The starting design was a 120-residue nanobody that the modelling could not seat reliably on its target, a bacterial tetracyclin repressor-like C-terminal domain-containing protein. Every structure and binding outcome here was computed rather than measured.

Target sequence: MNGVAFESEILERLLEKDSRYPEKAYVFLLLSLQRVIGRLPKPRHVRGTELALGCRDLALELYGPMARTVLEHWGIRETSAFGDLVFNLLEVGVLSKSEEDARADFDAVFDFAEVFERAARRRHPA

Starting nanobody: QVKLQQSGGGLVQPGGSLRLSCAASESISNIISRGWYRQAPGNQRELVATIILGAIIKYADSVKGRFTISRDNAKNTVYLQMNNLEPGDTAVYYCNLRVFDAEGDRYDYWGQGTQVTVSS

Predicted complex (target, then binder):
């Protein structure tokens, strides 16, 4: 994530609105969205479940065994936190709402311990 | 059909400043990114600065701290403020708007380019 920054005016509004998540959480979320869009055979509106899985994949790619630790440092402890980030971004006008957007799409998409701890074990042979 | 109107550029001495503007002919809601690329003769076009999904700003390492990208959504315009210009910044600068089209395919709109020349 080196070399990227959040626009300062929008970031101020986000942090005043919700103090749970730092700048890096929003940068990570939007980079995940860009990556998901870029991997589609034909771009379309990305559903909440798809974005949550994209966040999983990007976190593993960027941070490997430390993925859970990094996300939790940013206050992201479960997949519903991705929904919080998305809906905060919708409210300040960064993202455009689709009629298909539902906060509940981010609930329990995957279990952090199962995904990130299992991935950590696979990366440490003998 | 979106058209990108570039303005700004020209000849400037090292250490000088220029501001580039790029106005889109209409408001667009399906933007992936918008920003600036540059190309010097014999080189590949390279990213200078971009705003991703309306919020994330990325700069090339060579321009960090000297260039600032910004936008005015009411005017459908993106700006590049270039400070402390160096001879290595000499290039044709292109604005870019990357979107999903009506068919869901990725599409790039490019401005016509403007020359920036930094010479003593």
């Amino acid at each position: 994530m080196n070399g990227v920054a959040f626009e300062s005016e929008i970031l101020e509004r986000l942090l005043e609105k919700d103090s749970r998540y730092p700048e890096k959480a929003y940068v990570f979320l939007l980079l995940s969205l860009q990556r998901v869009i870029g991997r589609l055979p034909k771009p379309r509106h990305v559903r909440g479940t798809e974005l949550a899985l994209g966040c999983r994949d990007l976190a593993l790619e960027l941070y490997g065994p430390m993925a859970r630790t990094v996300l939790e440092h940013w206050g992201i402890r479960e997949t519903s936190a991705f929904g919080d980030l998305v809906f905060n971004l919708l409210e300040v006008g960064v993202l455009s709402k689709s009629e298909e957007d539902a906060r509940a799409d981010f609930d329990a998409v995957f279990d952090f311990a199962e995904v990130f701890e299992r991935a950590a074990r696979r990366r440490h042979p003998a | 059909q979106v058209k990108l109107q570039q303005s700004g550029g020209g000849l400037v001495q090292p250490g000088g400043s220029l501001r580039l503007s790029c106005a889109a002919s209409e408001s667009i809601s399906n933007i992936i990114s918008r920003g600036w690329y540059r190309q010097a003769p014999g080189n590949q076009r390279e990213l200078v600065a971009t705003i991703i999904l309306g919020a994330i700003i990325k700069y090339a390492d060579s321009v960090k701290g000297r260039f600032t990208i910004s936008r005015d959504n009411a005017k459908n315009t993106v700006y590049l403020q270039m400070n402390n210009l160096e001879p290595g910044d000499t290039a044709v600068y292109y604005c870019n708007l990357r979107v999903f089209d009506a068919e869901g395919d990725r599409y790039d709109y490019w401005g016509q380019g403007t020359q920036v020349t930094v010479s003593s």

Positions are counted straight along each chain, without an antibody numbering scheme, and all substitutions were made in the binder.

## Round 1: positions 52, 53 and 56

Three CDR2 substitutions came together: I to H at position 52, L to K at position 53 and I to H at position 56. With these in place, the binder was predicted to hold the target more loosely. Its placement remained uncertain, and no single substitution could be blamed.

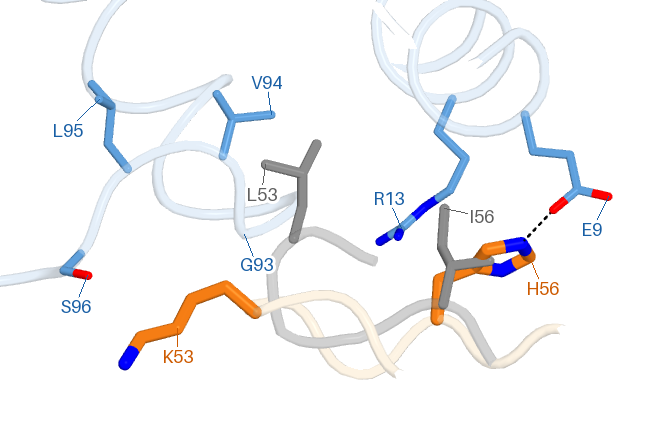
I56H and L53K near target E9, R13, G93, V94, L95 and S96, with the old binder overlaid on the new pose (old side chains gray, new ones orange, target residues blue). These views use one predicted model apiece and draw its polar contacts as dashes; the description keeps to bonds found in a majority of the models.

## Round 2: position 52

I to Q at position 52 replaced a hydrocarbon side chain with an amide. Next to the running best, still the starting design, this variant was predicted to bind worse. Neither had a dependable pose to explain why.

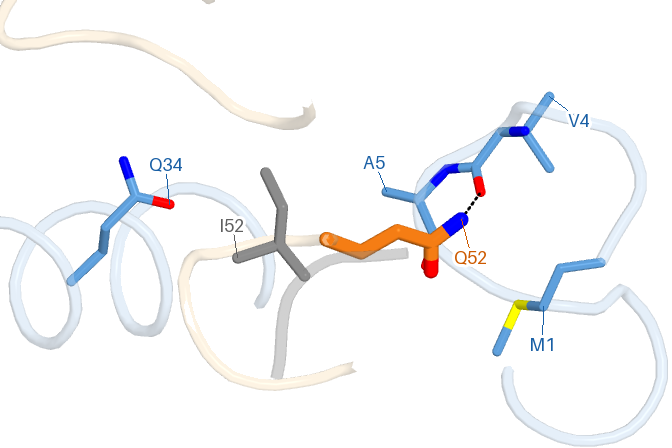
I52Q with target M1, V4, A5 and Q34.

## Round 3: position 53

L to G at position 53 removed a side chain entirely. The modelled complex weakened and still had no settled arrangement. Lost nonpolar surface may have been the cost.

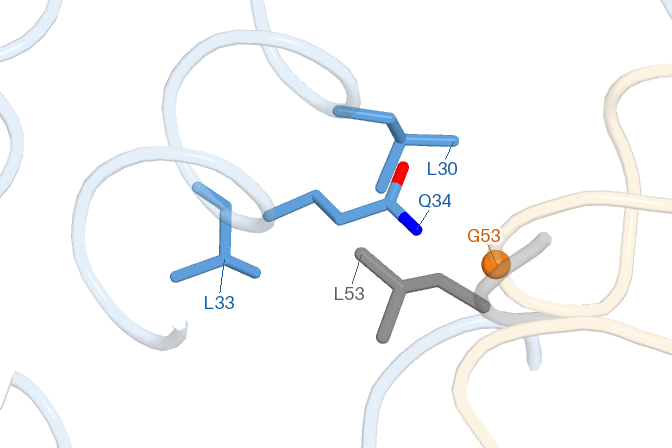
L53G with target L30, L33 and Q34.

## Round 4: position 56

I to T at position 56 introduced a smaller, more polar residue. It compromised predicted affinity, again without reliable contacts to interpret, so the starting design remained the running best.

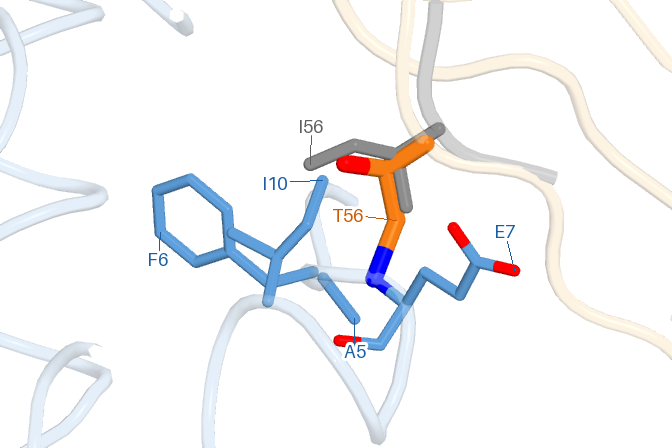
I56T near target A5, F6, E7 and I10, with the old binder overlaid on the new pose.

## Round 5: position 57

I to L at position 57 moved a side-chain branch one carbon outward. Once this was adopted, the binder was predicted to bind far more tightly, and it became the running best.

A definite pose emerged, with binder L57 resting against target E7 and forming a backbone-to-backbone hydrogen bond with target A5. Isoleucine has the same backbone groups, so the benefit presumably came from leucine's shape letting CDR2 settle alongside the target.

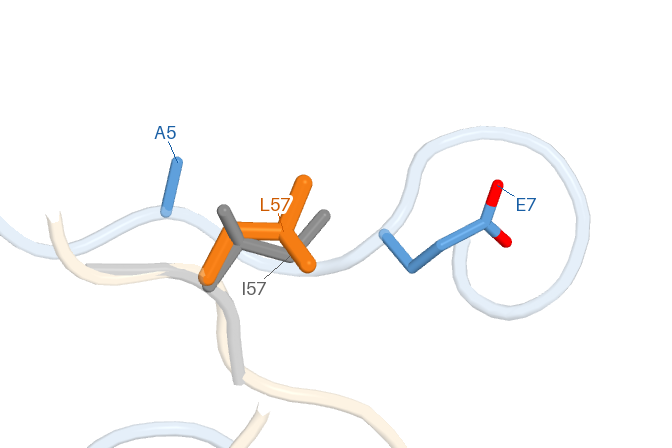
I57L with target A5 and E7.

## Round 6: position 56

I to L at position 56 altered a residue nestled among target V4, F6, V27 and L30. Compared with the running best, the variant was predicted to bind far worse and was set aside. It could no longer be placed reliably, suggesting that side-chain shape mattered here, at least in this sequence background.

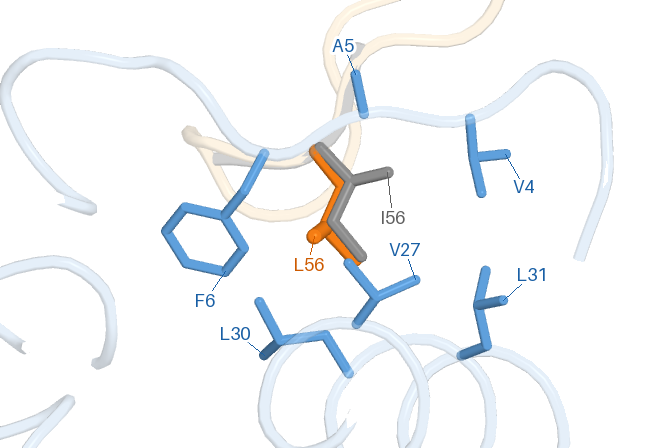
I56L overlaid on the earlier design's pose, with target V4, A5, F6, V27, L30 and L31.

## Round 7: position 58

K to E at position 58 reversed the charge of a residue lying against target V4. Owing to this substitution, the modelled complex weakened greatly.

E58 still touched V4, but binder I32 lost contact with target I37, and binder L57 with target E7. Repulsion from the acidic E7 may have shifted the binder.

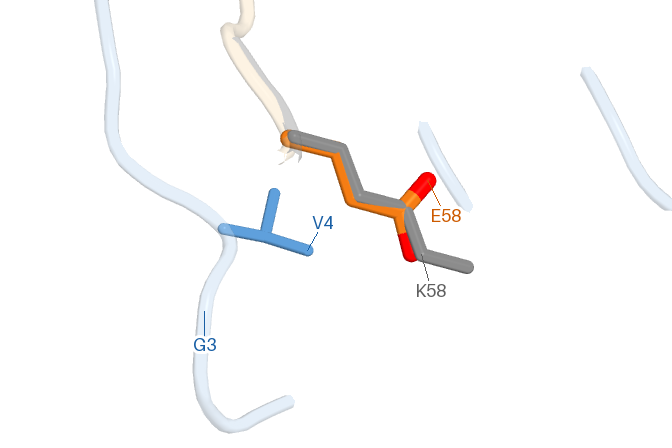
K58E with target G3 and V4.

## Round 8: position 106

R to V at position 106 replaced a CDR3 arginine that hydrogen-bonded to the backbone of target I37 and touched target G38 and P43. The substitution severely compromised predicted affinity, and the pose became uncertain. Valine's short side chain cannot donate a hydrogen bond, so an anchor had probably gone.

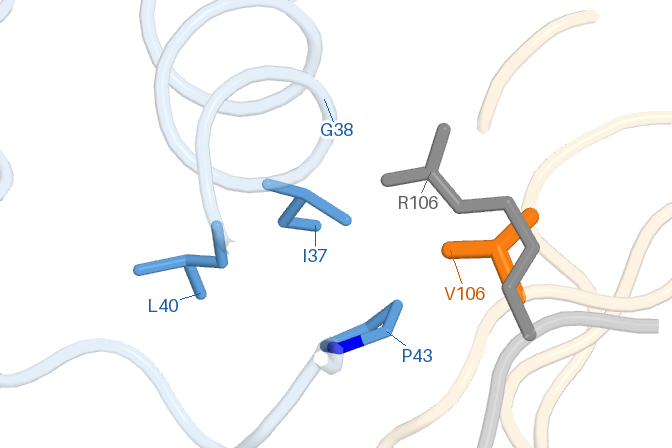
R106V overlaid on the earlier design's pose, with target I37, G38, L40 and P43.

## Round 9: positions 32, 99 and 102

This round combined I to L at position 32, V to A at position 99 and A to S at position 102. In CDR1, I32 had touched target I37, while the two CDR3 residues had no lasting target contact. With all three adopted, the binder was predicted to bind more tightly and became the running best.

L32 still met I37, A99 and S102 made no consistent contact, and binder F100 lost its own contact with I37. These contacts did not explain the gain, and no substitution could be credited alone.

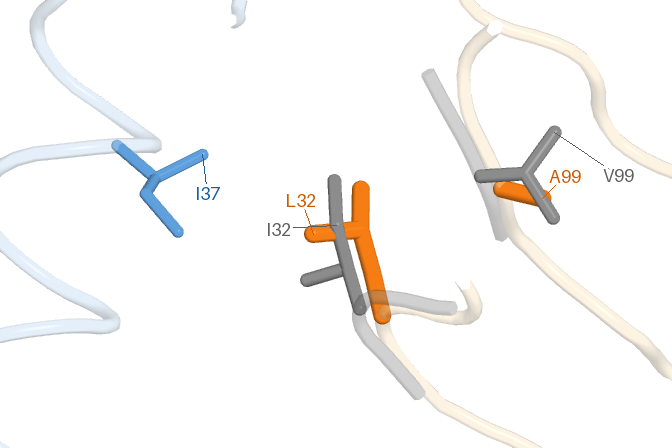
I32L and V99A with target I37.

## Round 10: position 55

A to Y at position 55 enlarged a residue that touched target F6 and V94 and shared a backbone hydrogen bond with target E7. Next to the running best, the variant's predicted binding was far worse.

Y55 kept those contacts, reached target I10 and hydrogen-bonded to the backbone of target G93, while binder R106 gained a hydrogen bond to the backbone of target G38. The added contacts did not account for the loss, though the bulky ring may have strained the fit.

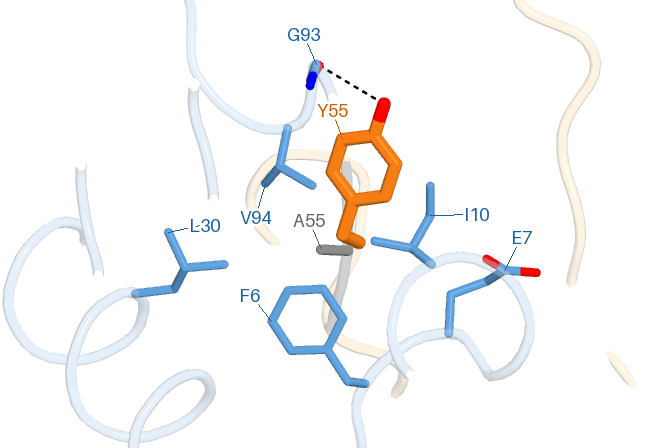
A55Y with target F6, E7, I10, L30, G93 and V94.

## Round 11: position 53

L to N at position 53 replaced a leucine lying against L30, L33 and Q34 on a target helix. The modelled complex weakened sharply and lost its defined pose. As with glycine earlier, the likely cost was nonpolar surface to cover the target's leucines.

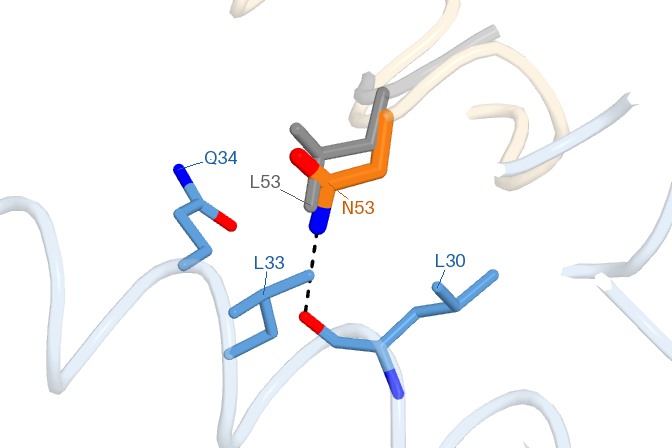
L53N with target L30, L33 and Q34.

## Round 12: position 106

R to H at position 106 replaced an arginine that by now hydrogen-bonded to the backbones of target I37 and L40 and touched target P43. The substitution greatly reduced predicted affinity. H106 kept only the P43 contact, probably because histidine was too short to reach the backbone carbonyls.

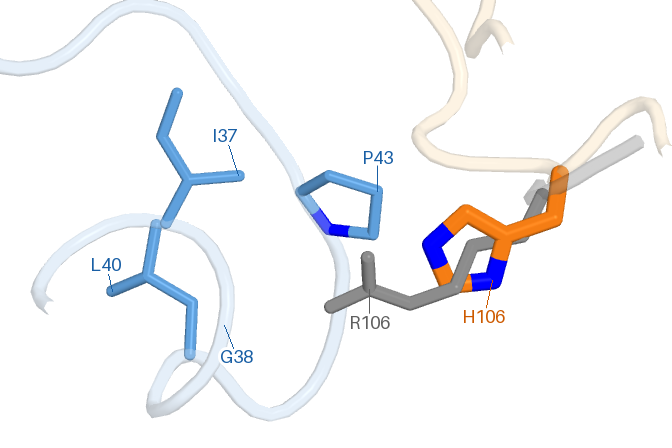
R106H with target I37, G38, L40 and P43.

## Round 13: position 106

R to I at position 106 changed the same link to target I37, L40 and P43. With isoleucine in place, the binder was predicted to bind more loosely.

I106 touched only P43, and binder L53 lost contact with target L30. The penalty was smaller than with valine or histidine, but all three results suggested that arginine's hydrogen bonding mattered.

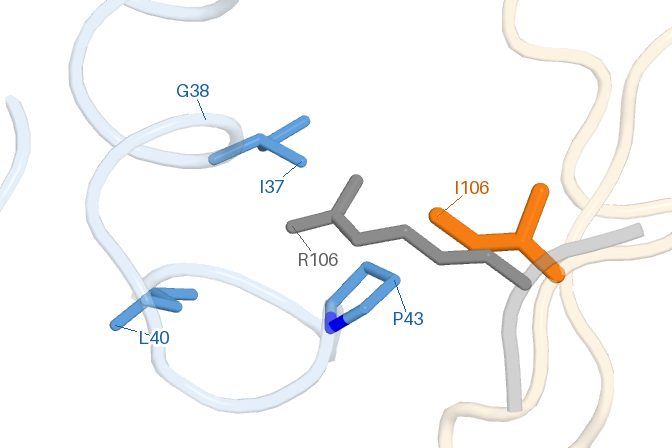
R106I with target I37, G38, L40 and P43.

## Round 14: position 105

D to R at position 105 reversed a charge that formed a salt bridge with target K42. The variant was predicted to bind about as well as the running best, which was retained. R105 found no stable partner on the target, so the bridge apparently contributed little, perhaps because water competed for both charges.

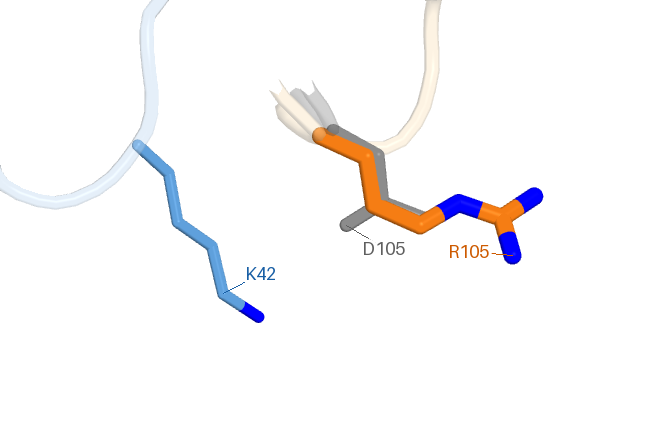
D105R with target K42.

## Round 15: position 59

Y to N at position 59 replaced a residue that only grazed target G3. Owing to this change, the modelled complex weakened. N59 grazed G3 too, so the contacts offered no explanation, although the tyrosine ring may have supported CDR2 from within the binder.

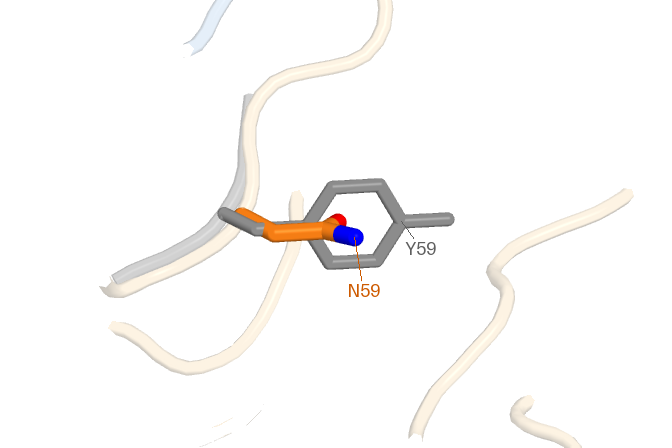
Y59N, with no target residue close enough to be drawn.

## Round 16: position 56

I to L at position 56 was tried again, with I56 now touching target V4, V27, L30 and L31. The substitution boosted predicted affinity and was carried forward.

L56 kept those contacts and added target F6, perhaps filling the hydrophobic patch more fully. The same substitution had fared far worse in round 6, and only the substitutions of round 9 distinguished the two backgrounds. Together they may have seated the binder in a way that suited leucine.

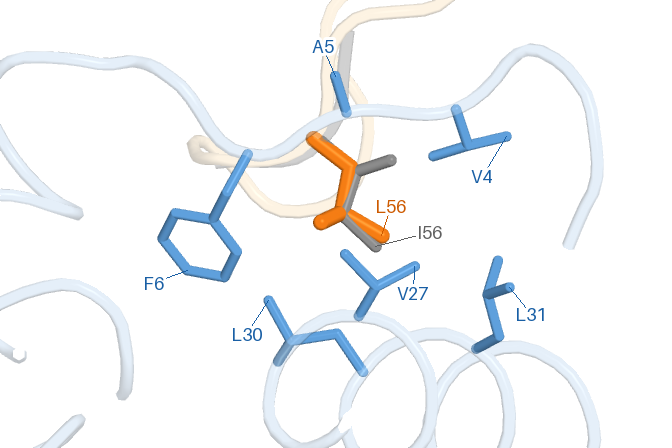
I56L with target V4, A5, F6, V27, L30 and L31.

## The final design

The overall best came from round 16 and carried I32L, I56L, I57L, V99A and A102S. It had a confidently modelled interface and was predicted to bind far better than the starting design.

Final nanobody: QVKLQQSGGGLVQPGGSLRLSCAASESISNILSRGWYRQAPGNQRELVATIILGALLKYADSVKGRFTISRDNAKNTVYLQMNNLEPGDTAVYYCNLRAFDSEGDRYDYWGQGTQVTVSS

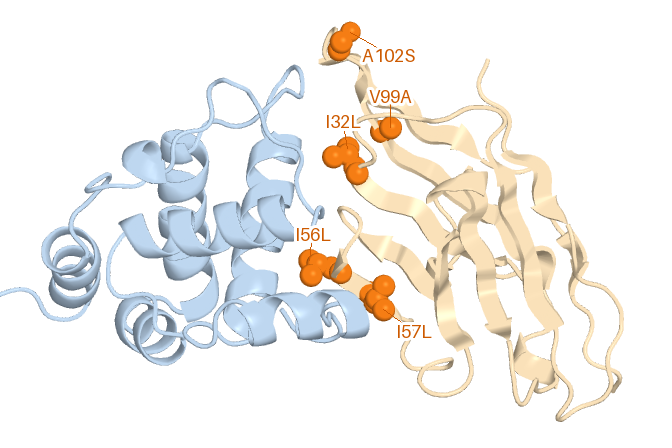
The whole final complex, with the target pale blue, the binder pale orange and side chains that differ from the start as orange spheres.

Against this target, the predictions favored a largely hydrophobic CDR2. Binder L56 sat among target V4, F6, V27, L30 and L31, while binder L53 covered target L30, L33 and Q34. A small alanine at position 55 and a leucine at 57 paired their backbones with target E7 and A5, respectively. Along the target helix, binder I52 met Q34 and binder L32 met I37. In CDR3, position 106 favored arginine, a long hydrogen-bond donor reaching the backbones of target I37 and L40, while binder F100 lay against target P43 and R44. The salt bridge from position 105 appeared dispensable.

The predictions disfavored the polar replacements tried at 52, 53 and 56, glycine at 53, a bulky ring at 55, an acid in place of K58, asparagine in place of Y59, and shorter side chains at 106. Even the choice between isoleucine and leucine mattered, and at position 56 leucine was favored only once L32, A99 and S102 were present.